# Reading mutations in a minibinder against a DUF3052 protein

The target is a DUF3052 domain-containing protein from Actinomycetes, possibly a single domain of a longer chain.

Target sequence: MGLAKDDLVLEVGRDNDCDSTLRDQIMAITGTTFLEGSTSEVVDAVIIWWRDGDGDLVDELMDGLTYLSETGPIWVLTPKAGRAGHVEPSDIQDAAPIAGLSVTSTIALAKDWTATRLVARKAGKR

Starting binder, 86 residues: SNEEKEKLLKRLKLIKRIFYVFAYYLIEYEEAGNKKMERIAIRFLFKLYEKFQELVEIYRSLGDTPELRREILELIKVFKYHLGVQ

Predicted starting complex, target first:
Amino acid sequence: MGLAKDDLVLEVGRDNDCDSTLRDQIMAITGTTFLEGSTSEVVDAVIIWWRDGDGDLVDELMDGLTYLSETGPIWVLTPKAGRAGHVEPSDIQDAAPIAGLSVTSTIALAKDWTATRLVARKAGKR
Amino acid sequence: SNEEKEKLLKRLKLIKRIFYVFAYYLIEYEEAGNKKMERIAIRFLFKLYEKFQELVEIYRSLGDTPELRREILELIKVFKYHLGVQ
Repeated sequence: MGLAKDDLVLEVGRDNDCDSTLRDQIMAITGTTFLEGSTSEVVDAVIIWWRDGDGDLVDELMDGLTYLSETGPIWVLTPKAGRAGHVEPSDIQDAAPIAGLSVTSTIALAKDWTATRLVARKAGKR
Repeated sequence: SNEEKEKLLKRLKLIKRIFYVFAYYLIEYEEAGNKKMERIAIRFLFKLYEKFQELVEIYRSLGDTPELRREILELIKVFKYHLGVQ
């Protein structure tokens, strides 16, 4: 996931279905605990646990962007196919450009979750 | 503290960067006649304005620096010009 020691990570959408092993692995790498939406910090990465039915993905991406450093990624974690709350890859691909983001990779990061990496597009034309 | 002032400055610069990205997209949507995406972009720009107002309240509690004042004044102009607020 390209995370480093001392990185600040905003976590959105935490619930009992989240992968605790992945959360622990991220905190072990960064040495920091997850921040929440009440933080005053600019963060180095945003992680969003997103299930079908959680609302408007574009809104959540936009909210995350208001905290995210200019070079940092947003990771959208969605349930895999066949799981409750499964999200079609096209829904993420369609949402990203609306929020000013580009999809750079999709990986099976945890047993029940697919991770999609989004990064900010350059401001203005190009 | 100086640390809190630096955090605020970073947040203000972030708001400004995102505003210009979405203002650019708004223009593209208008030219394409995409009314749905126009409304979404405008809604987000107003969300940025709300975040900016929150940061202004923090600014008032922390005390002034030339850098913070410049960013605040620039953002006031940007929001007023493009959204007709304040």

The site on the target combines helical residues (M62, D63, L65 to Y67, P97 to A99) with loops (T39 to V42, L68 to E70, G100, R121 to G124). The binder faces it with helices 1 and 2.

All complexes here are modeled, so the binding outcomes are predictions, not measurements. Each candidate is compared with the parent sequence, the best design up to that point.

## L14->K and F44->Y

What follows from making two hydrophobic binder residues more polar?

Prediction: Binding is weaker, and the parent sequence stays. In helix 1, L14 rests against target T66, Y67 and L68, while F44 in helix 2 meets target M62. Burying a charge or hydroxyl there may be costly, but the candidate's placement is too uncertain to tell.

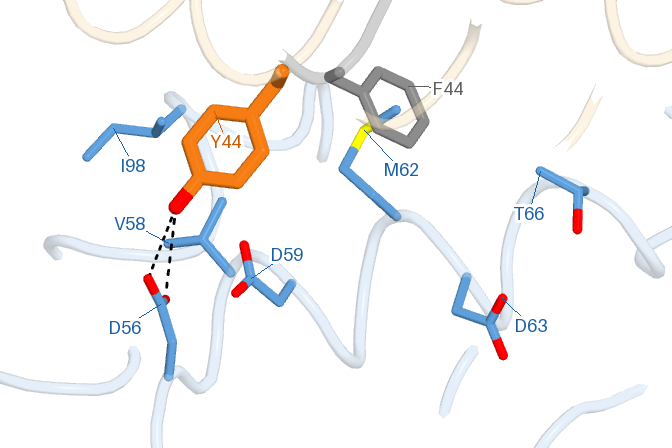
F44->Y near target M62 and T66, with the old side chain gray, the new one orange and target residues blue. Throughout, dashed lines are the polar contacts of just the one model drawn; the discussion ignores those that don't recur across predictions.

## L14->V and Y24->G

How does the binder respond to two smaller side chains in helix 1?

Prediction: The pair improves binding and is carried forward. V14 keeps target T66 and trades Y67 and L68 for V42, while position 24 gives up target G124. Binder R17 gains a hydrogen bond to the target's L68 backbone, perhaps because the compact valine leaves room.

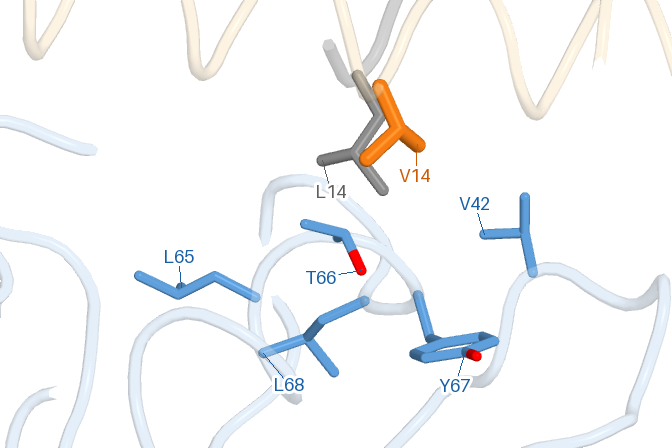
L14->V among target V42, T66, Y67 and L68.

## Y25->D and K51->Q

What happens when helix 1 gains an acid and helix 2 loses a base?

Prediction: Binding is essentially unchanged, so neither mutation is kept. D25 exchanges contact with target G100 for a salt bridge to R121. Q51 hydrogen-bonds to target T66 instead of Y67, and binder V21 reaches target A123. Gains and losses may cancel.

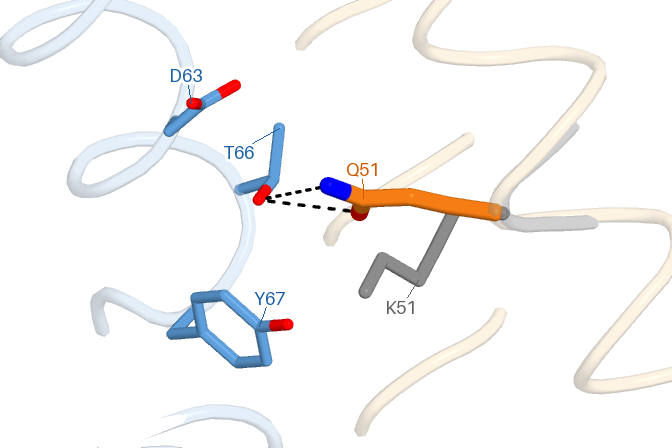
K51->Q beside target D63, T66 and Y67.

## F44->W and K51->E

How does helix 2 fare with a larger ring and a reversed charge?

Prediction: The complex is strongly destabilized. W44 holds target M62 and adds T66, but E51 loses the hydrogen bond to target Y67 and only grazes T66. Repulsion from nearby target D63 or crowding by tryptophan could be responsible.

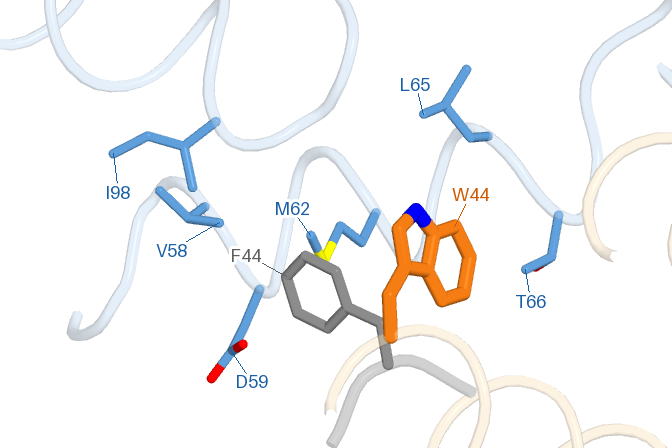
F44->W near target M62, L65 and T66.

## K10->R and V14->Y

What comes of enlarging the binder residues beside target V42?

Prediction: Binding is much weaker, with no reliable docking. K10 only brushes V42 in the parent sequence, whereas V14 sits against both V42 and T66. A tyrosine too bulky for that space is a plausible cause.

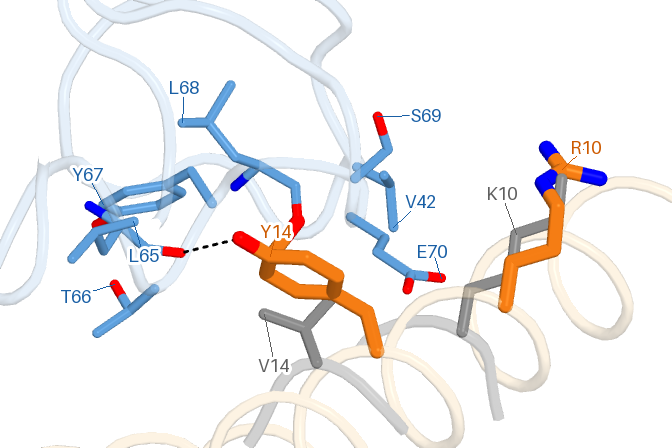
V14->Y and K10->R near target V42, T66 and Y67.

## V14->A and F22->M

What if two hydrophobic contacts in helix 1 become slimmer?

Prediction: The mutations greatly impair binding, and the model cannot place the binder with confidence. Alanine may underfill the space by target V42 and T66, and flexible methionine may not replace the F22 ring against target A99.

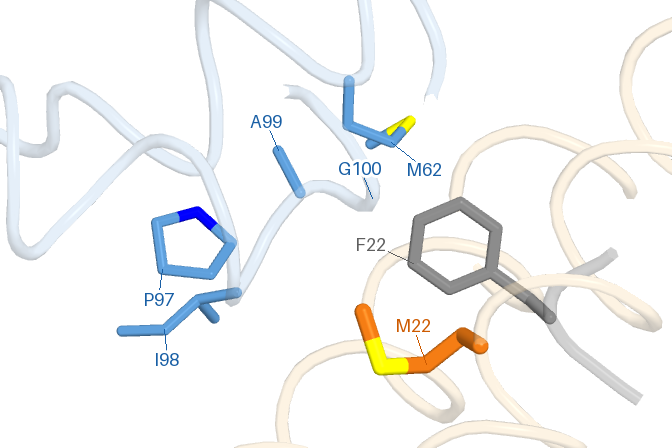
F22->M near target M62, I98 and A99.

## V21->M and F79->M

What does methionine do at two positions without lasting target contact?

Prediction: Binding is stronger, and this candidate becomes the parent sequence. M21 in helix 1 just reaches target G100 and R121, while M79 in helix 3 stays off the interface. Such light contact does little to explain the gain.

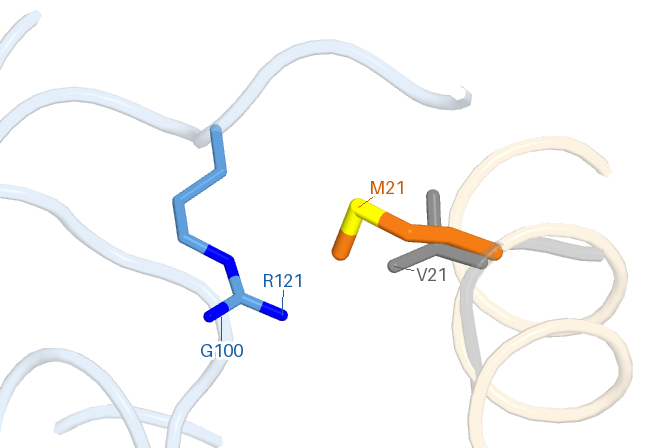
V21->M beside target G100 and R121.

## R11->F and I18->F

How does the interface respond to two more aromatic rings on helix 1?

Prediction: Binding drops sharply, and no trustworthy arrangement emerges. Binder R11 hydrogen-bonds to the target's T39 backbone and lies along S40, V42 and Y67. Phenylalanine cannot donate that bond, and at position 18 it may crowd target L65, which I18 touches.

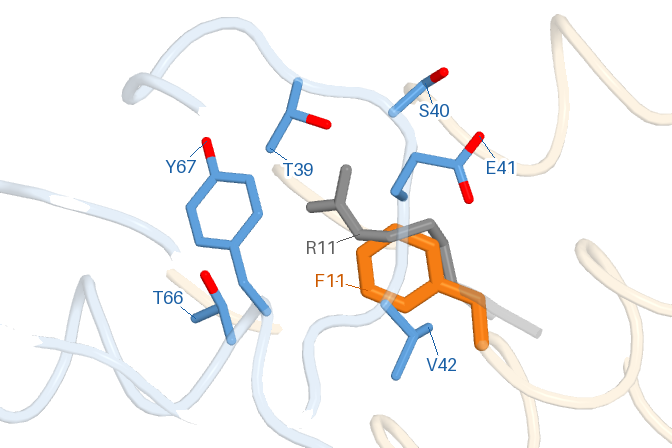
R11->F near target T39, S40, V42 and Y67.

## I15->E and R17->N

What results from an acid and a short amide midway along helix 1?

Prediction: The pair severely destabilizes the complex, leaving its geometry uncertain. Glutamate puts a charge where I15 meets target T66. Asparagine is probably too short to copy R17, which bonds to the target's L68 backbone and leans on E70.

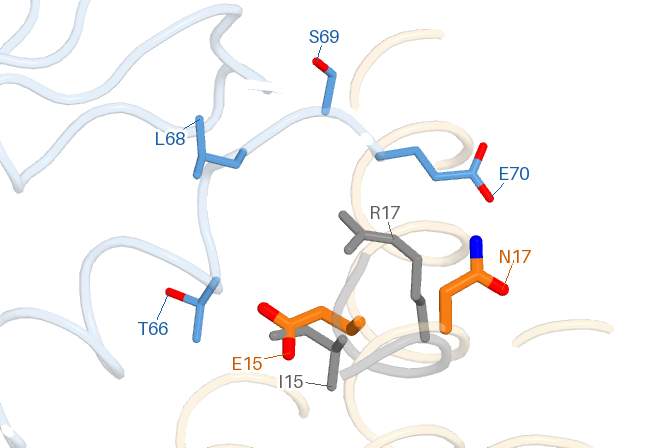
R17->N and I15->E near target T66, L68 and E70.

## I18->V and Y25->F

What is the effect of removing a methyl group and a hydroxyl from helix 1?

Prediction: The complex is stabilized, and both mutations are kept. V18 retains target L65, while F25 retains target G100 and R121 and adds A123. The less polar ring may settle more closely against these loops, though either mutation could drive the gain.

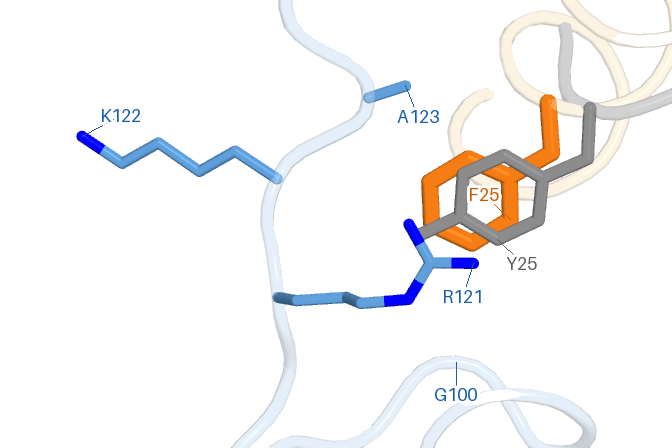
Y25->F among target G100, R121 and A123.

## K7->W and R11->E

What happens when two basic residues early in helix 1 are replaced?

Prediction: Binding is far weaker. W7 touches target S40 and bonds to its backbone but gives up the salt bridge to E41. E11 loses the target T39 bond and Y67 contact, merely skimming S40 to V42, and binder I15 leaves target T66. The acidic E41 loop probably prefers positive partners.

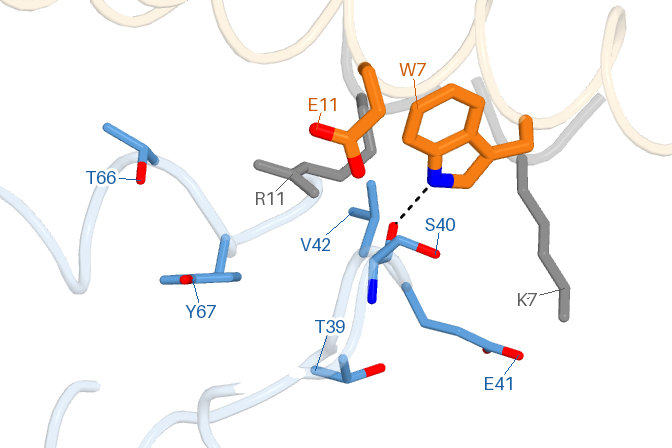
R11->E and K7->W near target T39, S40 and E41.

## R17->V and R43->N

How does the binder fare with an arginine exchanged on each interface helix?

Prediction: Binding is heavily impaired. V17 reaches neither target L68 nor E70, and N43 loses the salt bridge to target D59. Binder R11 also releases target T39 and S40, suggesting that the disturbance spreads along helix 1.

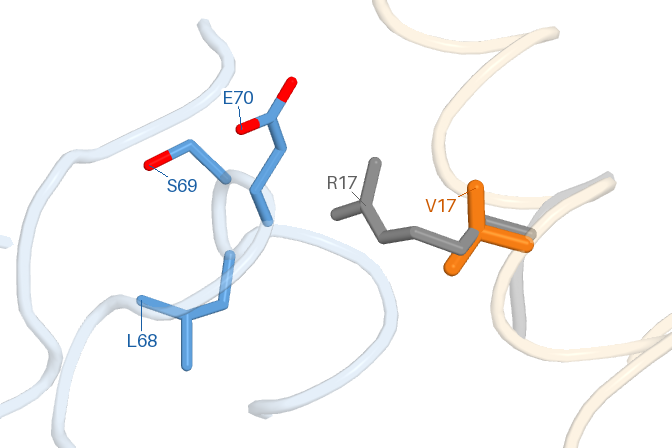
R17->V beside target L68, S69 and E70.

## V14->M and I40->F

What do larger hydrophobic residues on helices 1 and 2 do?

Prediction: They markedly destabilize the complex. M14 keeps target V42 but loses T66, while F40 adds target V58 to I98. Salt bridges form from binder E28 to target R121 and binder K51 to target D63, yet binder R11 leaves target V42 and binder F22 leaves target M62. The added bulk may shift the fit.

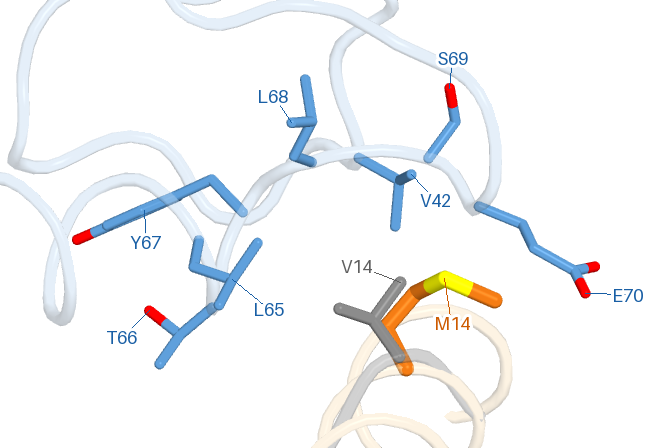
V14->M near target V42 and T66.

## R17->S and F25->Y

What follows when helix 1 takes a serine and regains its tyrosine?

Prediction: Binding is much weaker. S17 loses target L68 and E70, and Y25 loses target A123, although binder K51 gains a salt bridge to target D63. Every replacement of R17 accompanies a large predicted loss, suggesting that its reach matters.

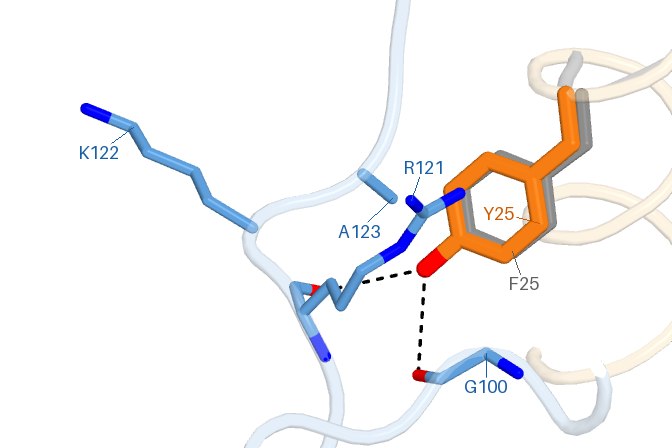
F25->Y among target G100, R121 and A123.

## R43->E and F44->P

How does helix 2 respond to a charge reversal next to a proline?

Prediction: The mutations impair binding. E43 forfeits the salt bridge to target D59, P44 keeps target M62 but not T66, and binder M37 leaves target I98. Proline may distort the helix. New contacts from helix 1 to target T66 and G100 apparently fall short of compensating.

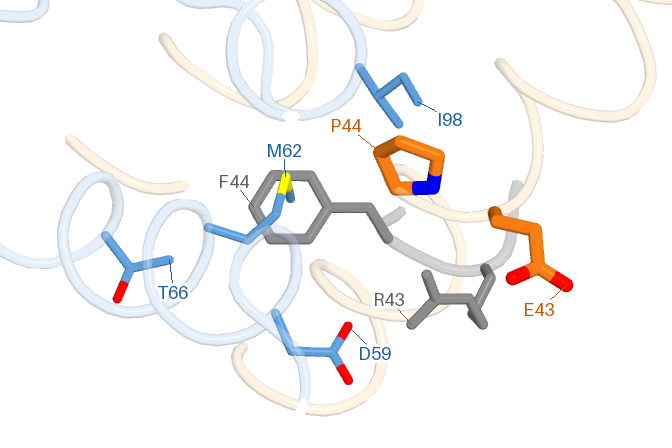
F44->P and R43->E near target D59, M62 and T66.

## M37->L and L75->I

What comes of conservative hydrophobic swaps in helices 2 and 3?

Prediction: Binding improves, and the candidate becomes the parent sequence. L37 meets target I98 as methionine does, I75 stays off the interface, and binder I40 gains target M62. Subtly better packing is possible, but neither mutation is tested alone.

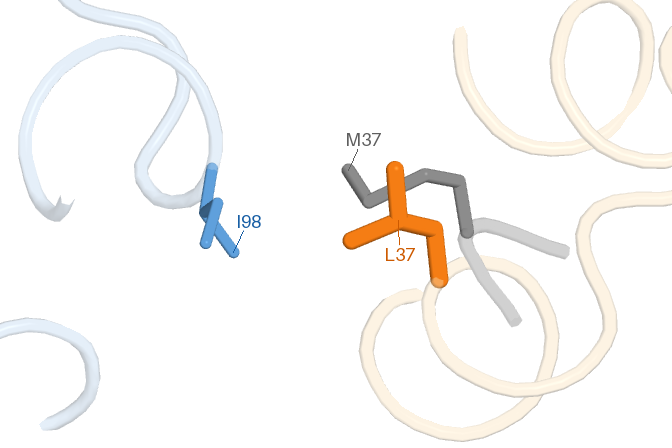
M37->L beside target I98.

## F25->L and Y29->A

What if two aromatic residues late in helix 1 become aliphatic?

Prediction: Binding is weaker. L25 loses target A123 and only skims I98, G100 and R121, while A29 cannot hydrogen-bond to R121. Helix 2 also shifts, gaining some contacts but losing binder I40 on target M62 and binder F44 on target T66. The rings may brace this end of the interface.

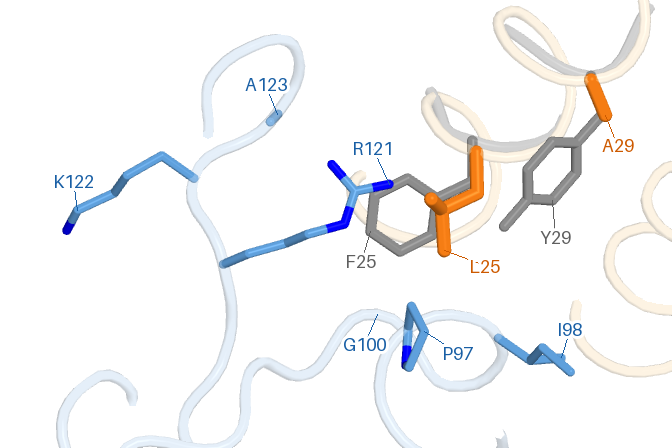
F25->L and Y29->A near target G100, R121 and A123.

## R11->L and F25->A

How do smaller nonpolar residues fare toward both ends of helix 1?

Prediction: The complex is greatly destabilized, and the parent sequence stays. L11 keeps target S40 and V42 but loses Y67, while A25 leaves the target altogether. Hydrogen bonds from binder E28 to target G124 and binder Y29 to target R121 vanish, so both ends probably loosen.

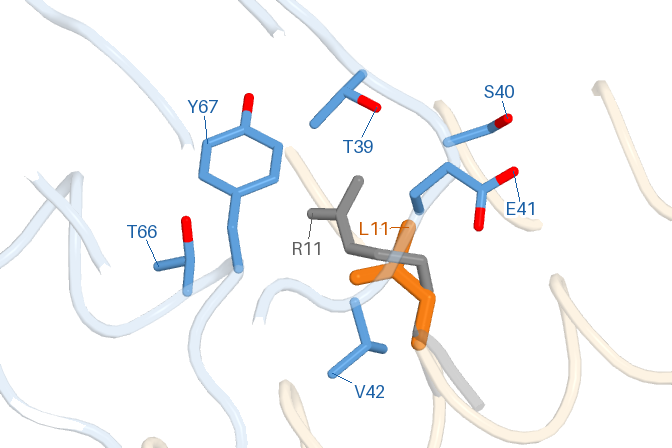
R11->L near target S40, V42 and Y67.

## The resulting design

The best design carries L14->V, I18->V, V21->M, Y24->G, Y25->F, M37->L, L75->I and F79->M. Its predicted binding is far stronger than that of the starting binder, and its interface is modeled with confidence.

Final sequence: SNEEKEKLLKRLKVIKRVFYMFAGFLIEYEEAGNKKLERIAIRFLFKLYEKFQELVEIYRSLGDTPELRREILEIIKVMKYHLGVQ

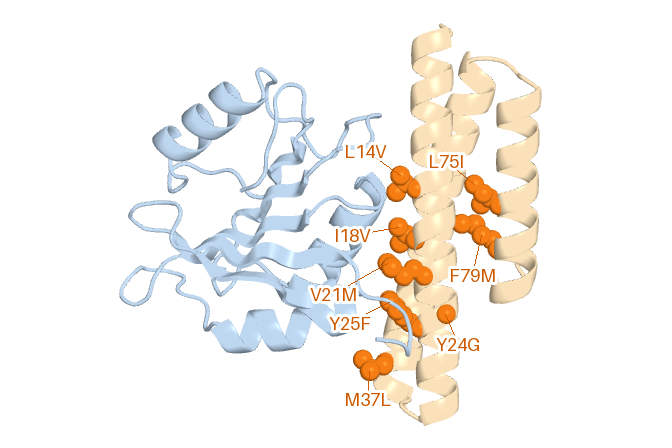
The whole final complex, with the target pale blue, the binder pale orange and side chains that differ from the start as orange spheres.

## What this target wants

Because the mutations come in pairs, preferences at single positions are inferences. The predictions favor a closely fitted hydrophobic center: binder V14, I15 and V18 against target V42, T66 and L65, with binder F22, L37, I40 and F44 covering target M62, I98 and A99.

Around it, they favor long basic side chains: binder K7 at target E41, R11 along target S40, V42 and Y67, and R17 at target L68 and E70. Binder K51, paired with target D63, appears more tolerant, since a candidate with glutamine holds level. At the target's R121 to G124 loop, the favored binder residues are an aromatic F25 and the hydrogen-bonding E28 and Y29.

The predictions disfavor replacing binder R11 or R17, putting acids at binder positions 11, 15, 43 or 51, placing proline at 44, and giving position 14 a side chain that is charged, much larger than valine or as small as alanine.